# Designing a minibinder against the replication factor C small subunit

A protein surface that mixes oily and charged groups poses a problem of chemical matching. A binder has to cover the nonpolar side chains closely while leaving the neighboring charges either paired or in water. The site considered here, on the replication factor C small subunit from Euryarchaeota, was such a surface, formed mostly by helices with some adjoining loops.

Target sequence: MRKAINALQSSAAIEREIEKETIYDMAASVRPDEMRKILDSALGGSFDKARDQLSLLIEKGTFSEEIIKVIHRIIFDLDITNDKKVRLIDRLGETEFRITEGADERIQLDALLAYIALME

Starting binder, 69 residues: SNDEGGGGARRRRLERELQNLLDDRDALEEQIAAAVRAGPKAANIEAVLRPYLAKVERDIVRVRALLAQ

Co-folded model of the target and the binder:
């Protein structure tokens, strides 16, 4: 009896820690090349393709914070002018701020893709 | 006015939510205007953003009603 109770308690503690770490890893798991493809679609003017690809990430449970973090990480590697990089960095910061303040995350991320698709 | 501690915090939260919604509305309006200026090639962008603007506008009405209570 005592051994089974201790095993259950230990399993519950381990499972909670694994579950917490698994949630962070799975939700935070956006490959830079995956995000690059989304941004390249938007930069090429294919808003619908970029939006569909973003929807797949969100449906898999990727948090908006991770999406924004990965975009920040790859902006400087995008094949666009420095002027566009500066404008995108500024817009990404506004998007992040609005989400932090409680704005609808899907609206804000779709609006970001729209901004990218309309850049000249 | 009947401003208790819990009521004051709720009012401040609603006022901040309202300001954020108004900022969101203004940003969406600007993006929709940009899509309109881009012409037919951006019709799909406009089609996605207009329902989002409508949702934000409904949320503004909702929050204003809550502040009026």
């Amino acid at each position: 009896m005592r051994k089974a109770i201790n095993a259950l308690q230990s399993s519950a503690a381990i499972e909670r820690e694994i579950e917490k770490e698994t949630i962070y890893d799975m939700a935070a798991s956006v490959r830079p090349d995956e995000m690059r493809k989304i941004l390249d679609s938007a930069l090429g003017g294919s808003f619908d393709k970029a939006r569909d690809q973003l929807s797949l990430l969100i449906e898999k449970g990727t948090f908006s914070e991770e999406i924004i973090k990965v975009i920040h990480r790859i902006i400087f590697d995008l094949d666009i002018t420095n002027d566009k990089k500066v404008r995108l960095i500024d817009r990404l910061g506004e998007t992040e701020f609005r989400i932090t303040e409680g704005a609808d995350e899907r609206i804000q991320l779709d609006a970001l893709l729209a901004y990218i698709a309309l850049m000249e | 006015s009947n401003d208790e501690g819990g009521g004051g915090a709720r009012r401040r939260r609603l006022e901040r939510e309202l300001q954020n919604l108004l900022d969101d509305r203004d940003a969406l309006e600007e993006q929709i205007a940009a899509a309109v200026r881009a012409g037919p090639k951006a019709a799909n962008i406009e089609a996605v953003l207009r329902p989002y603007l409508a949702k934000v506008e409904r949320d503004i009405v909702r929050v204003r009603a809550l502040l009026a209570q």

All structures and binding outcomes described here were estimated by computation, and none was measured in an experiment.

The starting binder met the target with two helices. On the first, Arg16 formed a salt bridge with target Glu101, Leu28 lay against target Ile107, and Gln31 hydrogen-bonded to target Arg91 and the backbone of Ala111. On the second, Ile45, Val48 and Leu49 covered the target's Phe47, Arg51, Ala114 and Leu118, while Asn44, Tyr52 and Lys55 made polar contacts.

Each step made one or more replacements in the best binder so far, called the reference, and was compared with it.

## 1. Ala35 to Pro and Asn44 to Phe

Replacing Ala35 with Pro and Asn44 with Phe made predicted binding far weaker. Ala35, on the first helix, had only grazed target Leu118, and Asn44, on the second, had hydrogen-bonded to target Asp48. The variant could not be placed reliably on the target, so its contacts were unknown. Proline tends to disrupt a helix, and a phenyl ring cannot replace an amide's hydrogen bond, so either change could have been responsible. The starting design remained the reference.

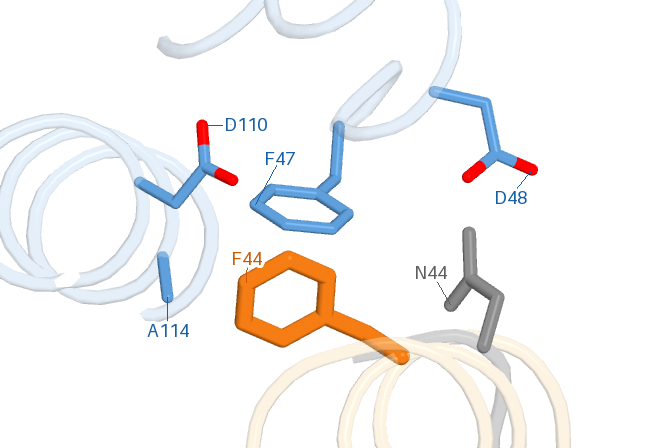
Binder Asn44 to Phe, overlaid on the reference pose near target Phe47, Asp48, Asp110 and Ala114, with the old side chain gray, the new one orange and target residues blue. Each close-up shows one of several predicted models, with close polar atoms joined by dashes; the text follows the consensus of the predictions, so the two can differ.

## 2. Gln19 to Arg and Ala38 to Arg

Predicted affinity increased when Gln19 and Ala38, both on the first helix, became Arg. Position 19 had no consistent contact with the target before or after. Ala38 had hardly reached target Leu118, whereas Arg38 lay against it and hydrogen-bonded to its backbone. Arginine suits such an edge because its hydrocarbon stem can cover a nonpolar group while its tip donates hydrogen bonds. The contacts pointed toward position 38, although the paired change could not establish that. Both replacements were carried into the new reference.

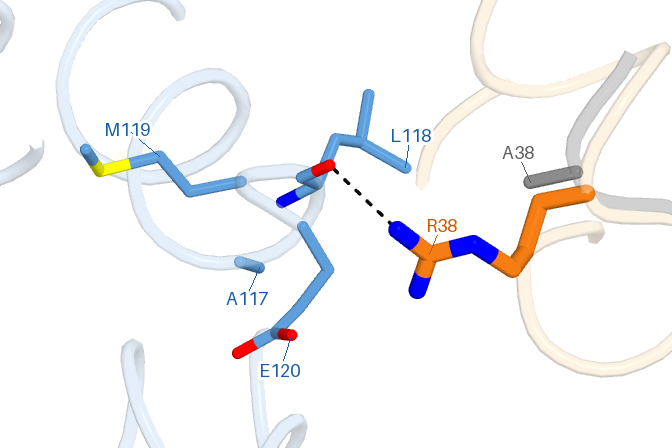
Binder Ala38 to Arg, shown with target Ala117, Leu118, Met119 and Glu120.

## 3. Ala35 to Asn

With Asn in place of Ala35, predicted binding was weaker. In the current reference, Ala35 rested against target Leu118, but Asn made only marginal contact. Further along the helix, binder Asn20 moved from target Glu101 to Gly102 and Ala103. Binder Asp24 lost its salt bridge with target Arg98, and binder Gln31 its hydrogen bond to the backbone of target Ala111. The larger side chain may have changed how the whole helix sat, and the replacement was dropped.

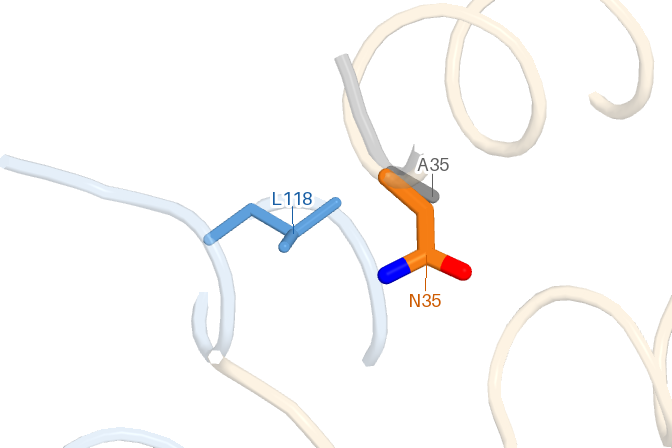
Binder Ala35 to Asn beside target Leu118.

## 4. Gln31 to Tyr and Ala35 to Arg

Changing Gln31 to Tyr together with Ala35 to Arg caused a large decrease in predicted affinity. Gln31 had hydrogen-bonded to target Arg91 and the Ala111 backbone, and Ala35 had touched target Leu118. No dependable arrangement of the complex emerged. Enlarging neighboring turns on the same helix face may have crowded the interface, though the separate effects were unresolved. The reference was retained.

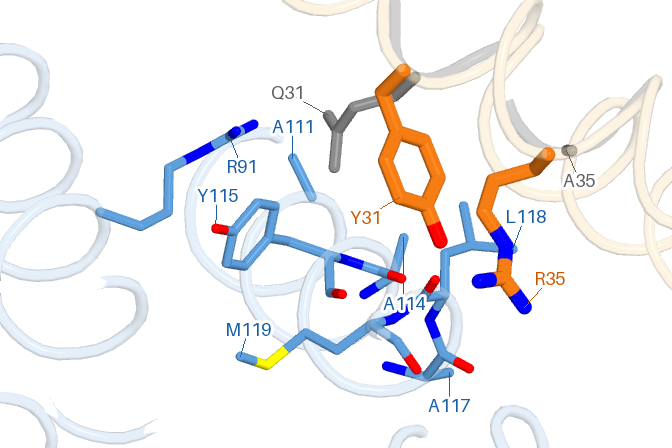
Binder Gln31 to Tyr and Ala35 to Arg, overlaid on the reference pose near target Arg91, Ala111, Ala114, Tyr115 and Leu118.

## 5. Val48 to Ile

Lengthening Val48 to Ile, on the second helix, weakened predicted binding. Both side chains lay against target Phe47 and Arg51, so the contacts did not explain the loss. One possibility was that valine already filled the available space, leaving no comfortable place for an extra carbon. Val48 stayed.

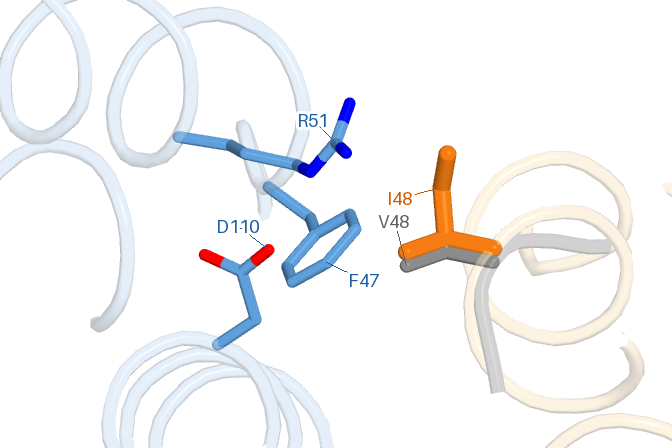
Binder Val48 to Ile with target Phe47, Arg51 and Asp110.

## 6. Ala35 to Leu

Predicted affinity decreased sharply on replacing Ala35 with Leu. Leucine still met target Leu118, but binder Asn20 lost its hydrogen bond to target Glu101 and binder Leu49 came away from target Ala114. Since polar Asn and nonpolar Leu had both been unfavorable here, size seemed a likelier cause than polarity. A hydrophobic side chain can match its neighbor chemically and still hold two helices too far apart. Ala35 was kept.

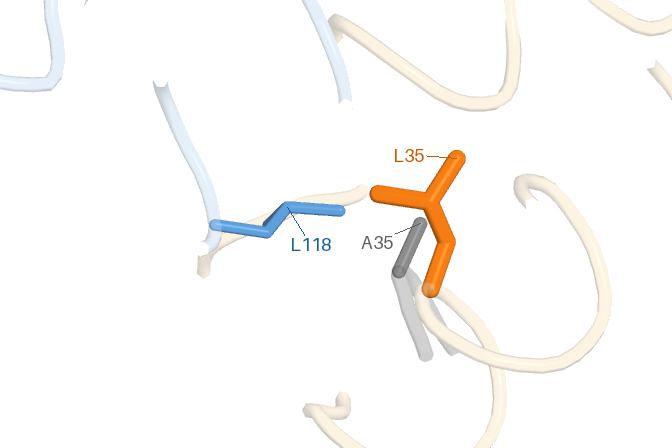
Binder Ala35 to Leu beside target Leu118.

## 7. Ile45 to Trp

The replacement of Ile45 by Trp gave much weaker predicted binding. From the second helix, Ile45 had contacted both Phe47 and Leu118 of the target, spanning a nonpolar patch. With Trp, the binder's position became uncertain. The broad, rigid indole was probably too large for the space that isoleucine occupied, and the reference did not change.

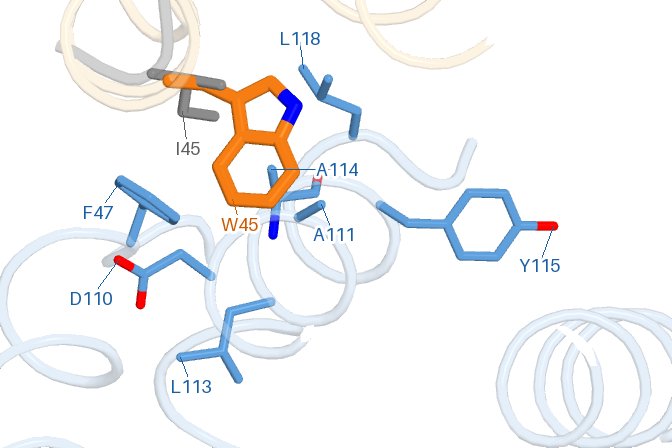
Binder Ile45 to Trp, overlaid on the reference pose among target residues including Phe47, Ala111, Ala114 and Leu118.

## 8. Asn44 to Glu and Ile45 to Leu

When Asn44 became Glu and Ile45 became Leu, predicted affinity decreased greatly. The original pair had hydrogen-bonded to target Asp48 and covered target Phe47 and Leu118, but the variant yielded no trustworthy complex. Glu would have brought a negative charge toward Asp48, while Leu would have kept the volume of Ile with different branching. Repulsion and poor fit were both plausible, and neither replacement was adopted.

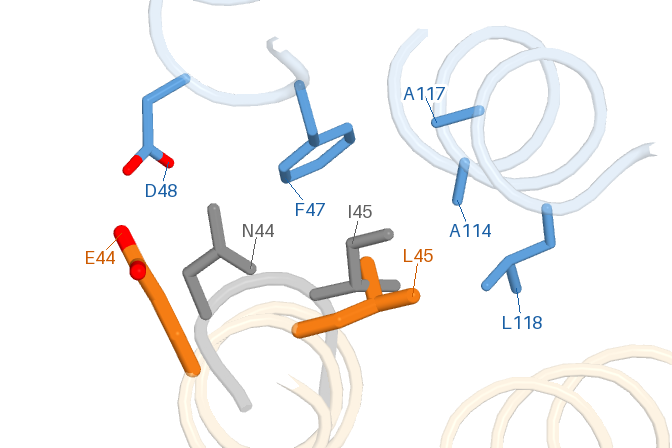
Binder Asn44 to Glu and Ile45 to Leu, overlaid on the reference pose near target Phe47, Asp48, Ala114 and Leu118.

## 9. Ala27 to His and Ile45 to Lys

Predicted binding was far weaker with Ala27 changed to His and Ile45 to Lys. Ala27, on the first helix, had only brushed target Arg98, while Ile45 had occupied the patch at target Phe47 and Leu118. The variant's contacts could not be assigned with confidence. Putting a charged amine among nonpolar groups would be expected to cost favorable interactions with water, but His27 might also have contributed. Both were discarded.

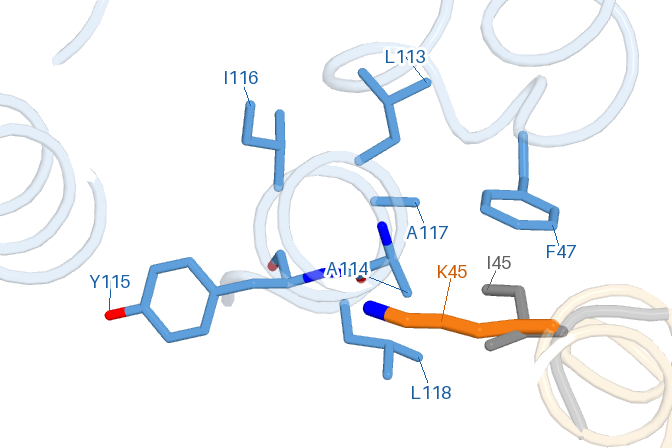
Binder Ile45 to Lys, overlaid on the reference pose near target Phe47, Ala114, Tyr115 and Leu118.

## 10. Gln31 to His

Exchanging Gln31 for His led to a steep decrease in predicted affinity. Histidine preserved the hydrogen bonds to target Arg91 and the Ala111 backbone, and it also reached target Ala114 and Tyr115. Elsewhere, binder Asn20 shifted from target Glu101 to Gly102 and Ala103, binder Asp24 separated from target Arg98, and binder Leu49 left target Ala114.

The ring may have gained its local contacts by displacing the rest of the binder. That reading was also consistent with the Tyr31 variant in step 4. The more flexible Gln remained.

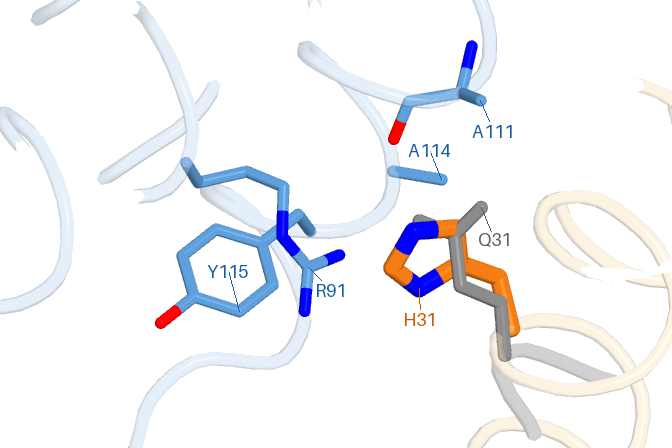
Binder Gln31 to His with target Arg91, Ala111, Ala114 and Tyr115.

## 11. Asp24 to His

Turning Asp24 into His decreased predicted affinity. This first-helix aspartate had formed a salt bridge with target Arg98, whereas histidine simply lay against Arg98 and the loop residue Ala103. A mostly neutral ring was probably a poorer match than a carboxylate for this positively charged neighborhood. Asp24 was retained.

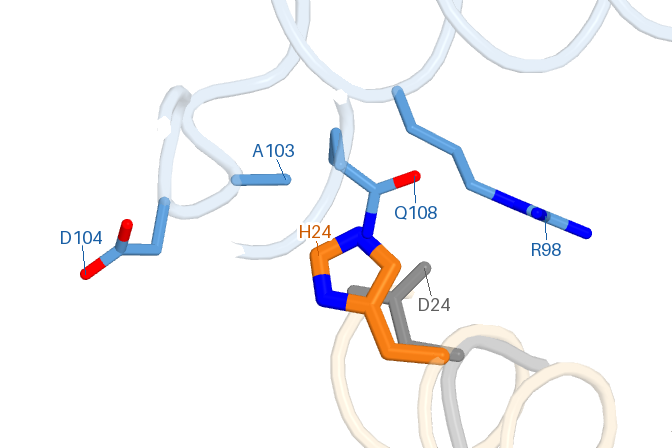
Binder Asp24 to His near target Arg98, Ala103, Asp104 and Gln108.

## 12. Leu49 to Ile

Predicted binding was essentially unchanged when Leu49 became Ile. Either side chain reached target Ala114 from the second helix, and in the variant binder Gln31 touched Ala114 as well. This position apparently tolerated different branching at the same size and hydrophobicity. With no clear gain, the reference kept Leu49.

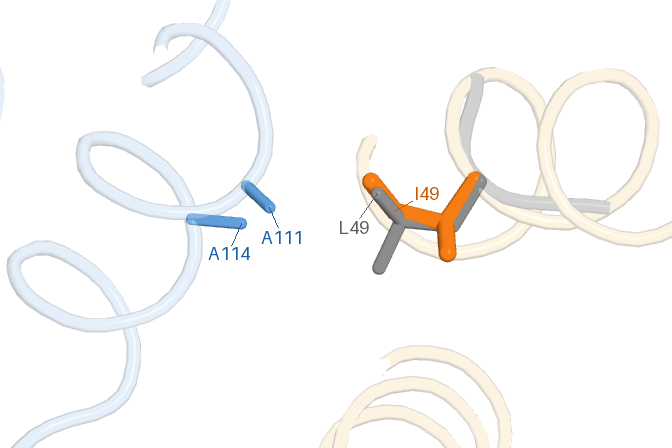
Binder Leu49 to Ile beside target Ala111 and Ala114.

## 13. Ala27 to Glu

Replacing Ala27 with Glu produced weaker predicted binding. Where alanine had scarcely met target Arg98, glutamate formed salt bridges with both Arg91 and Arg98, and binder Asp24 gained a hydrogen bond to target Gln108. However, binder Gln31 lost its contact and backbone hydrogen bond with target Ala111 and now touched Tyr115. Exposed salt bridges compete with water, and these may have been worth too little to offset the rearrangement. Ala27 stayed.

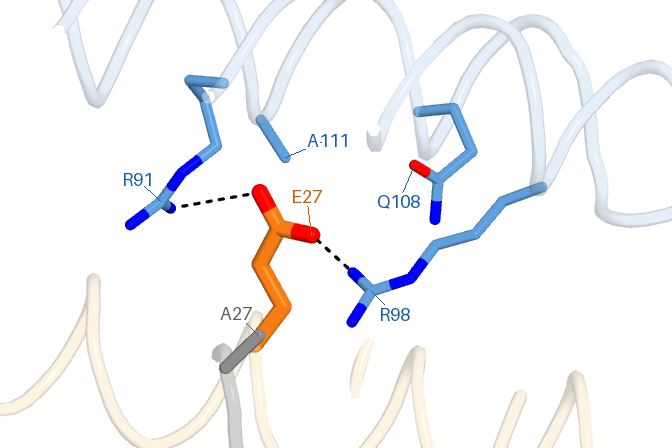
Binder Ala27 to Glu with target Arg91, Arg98, Gln108 and Ala111.

## 14. Ala35 to Trp and Ile45 to Val

The combination of Ala35 to Trp and Ile45 to Val greatly weakened predicted binding. Trp35 retained contact with target Leu118, reached Ala117 and hydrogen-bonded to the Ala114 backbone. The shorter Val45 still touched target Phe47 but no longer met Leu118. Added bulk on one helix evidently did not pair well with reduced bulk on the other. The result fitted the earlier behavior of both positions without showing which mattered more, and the reference stood.

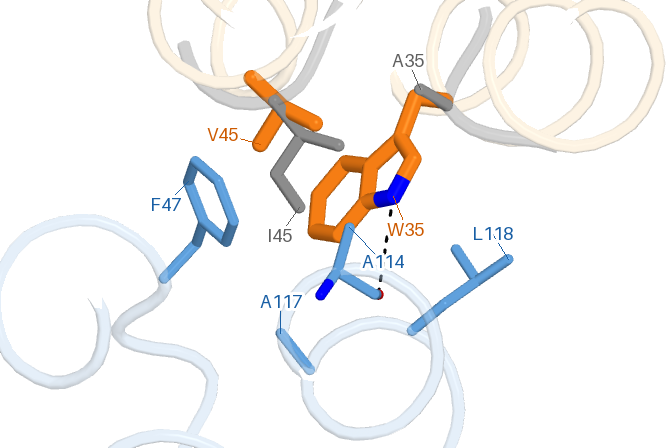
Binder Ala35 to Trp and Ile45 to Val with target Phe47, Ala114, Ala117 and Leu118.

## 15. Val48 to Leu

Predicted affinity decreased with Leu in place of Val48. Leucine kept the contacts with target Phe47 and Arg51 and extended to Asp110, bringing a nonpolar group against a carboxylate. Ile had also been unfavorable without reaching Asp110, so excess size was the simpler inference for both. Val48 was kept.

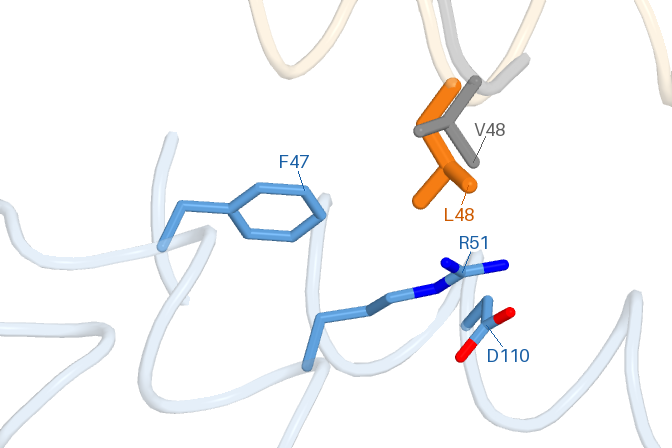
Binder Val48 to Leu with target Phe47, Arg51 and Asp110.

## 16. Tyr52 to Asp

Changing Tyr52 to Asp, on the second helix, made predicted binding stronger. Tyrosine had hydrogen-bonded to target Arg51 and Asp110 and lain against Ile107 and Asp110. Aspartate gave up those interactions and sat near the like charge of Asp110.

The first helix also adjusted. Binder Asn20 traded its earlier hydrogen bond with target Glu101 for bonds to the backbone of Glu101 and Gly102. Binder Asp24 lost its salt bridge with target Arg98, and binder Gln31 its hydrogen bond to the target's Ala111 backbone.

These contacts did not explain the gain, especially as similar shifts had accompanied losses earlier. Removing the ring may have let the binder settle differently, but that was conjecture. Asp52 joined Arg19 and Arg38 in the new reference.

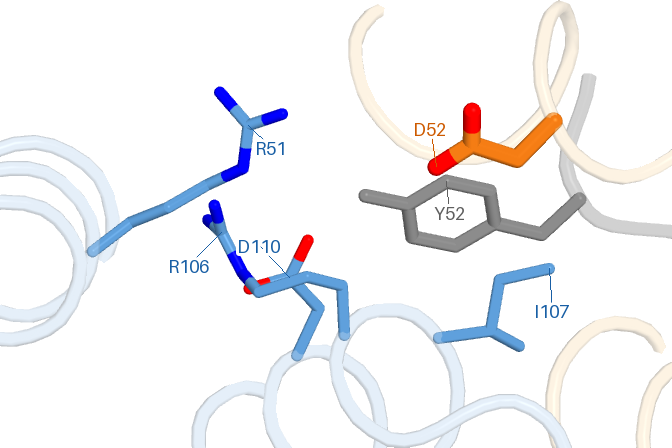
Binder Tyr52 to Asp near target Arg51, Arg106, Ile107 and Asp110.

## 17. Arg38 to Ala and Asp52 to Met

Returning Arg38 to Ala while changing Asp52 to Met left predicted affinity about the same. Arg38 had covered target Leu118, hydrogen-bonded to its backbone and, in this reference, formed a salt bridge with target Glu120. Alanine retained only a faint contact with Leu118. Met52 removed the like-charge pairing and lay against target Ile107 and Asp110. A loss at one position may have canceled a gain at the other, or both effects may have been small. The reference kept Arg38 and Asp52.

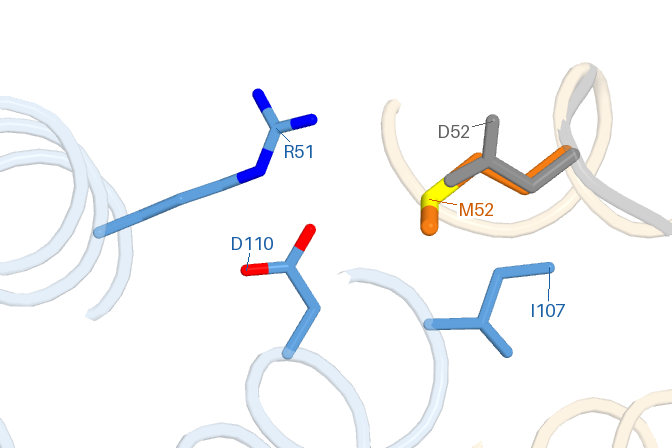
Binder Asp52 to Met with target Arg51, Ile107 and Asp110.

## 18. Arg16 to Lys

Replacing Arg16 with Lys made no appreciable difference to predicted binding. Although Arg16 had paired with target Glu101 in the starting design, it was now barely within reach, as was Lys. A change that conserved charge at such a peripheral position presumably disturbed little. Arg16 remained.

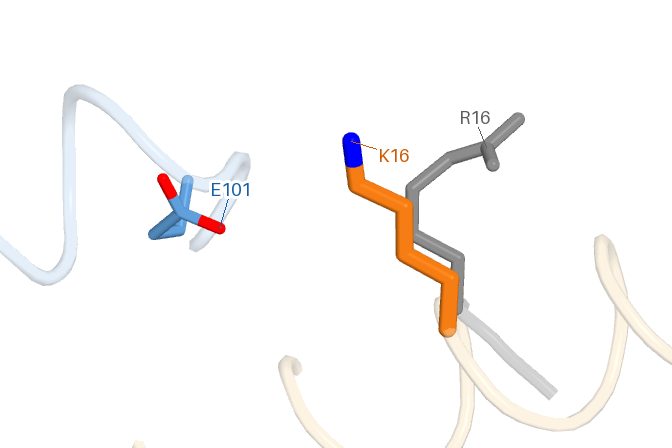
Binder Arg16 to Lys near target Glu101.

## The resulting design and what the target favored

The best design was the reference established in step 16, carrying Gln19 to Arg, Ala38 to Arg and Tyr52 to Asp. Its predicted binding was far stronger than that of the starting binder, and its interface was modelled with confidence.

Final binder sequence: SNDEGGGGARRRRLERELRNLLDDRDALEEQIAAAVRRGPKAANIEAVLRPDLAKVERDIVRVRALLAQ

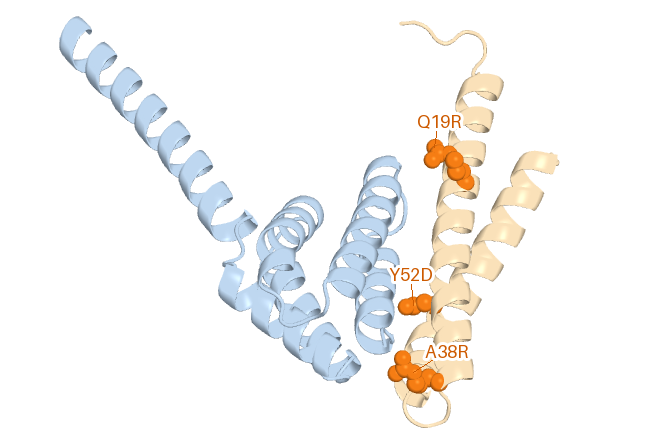
The whole final complex, with the target pale blue, the binder pale orange and the side chains that differ from the start shown as orange spheres.

The predictions favored a closely fitted nonpolar center. The binder's Ile45 spanned target Phe47 and Leu118, Val48 lay against target Phe47 and Arg51, and Leu28 covered target Ile107. Binder position 35 did best as a small Ala, while position 49 accepted Leu or Ile. At position 31, flexible Gln was preferred to a ring, and it finally lay along target Ala111, Ala114 and Tyr115, hydrogen-bonding to the Tyr115 backbone.

Around that center, the favored design offered polar partners. Binder Arg19 paired with target Glu101, Asp23 with target Arg98, and Glu30 with target Arg91, while Arg38 reached target Leu118 and Glu120. Binder Asn20 and Asp24 hydrogen-bonded to the backbone of the target's loop region, Asp24 also to target Gln108, and binder Asn44 to target Asp48. Most of these were not tested individually. At binder position 52, Asp was preferred to Tyr for unclear reasons, and Met remained a plausible alternative.

The predictions chiefly argued against added bulk at binder positions 31, 35, 45 and 48, and against His at 24 or Glu at 27. On this surface they favored compact side chains in the middle and charged or hydrogen-bonding ones at the rim, provided that a new contact did not disturb the fit of the two helices.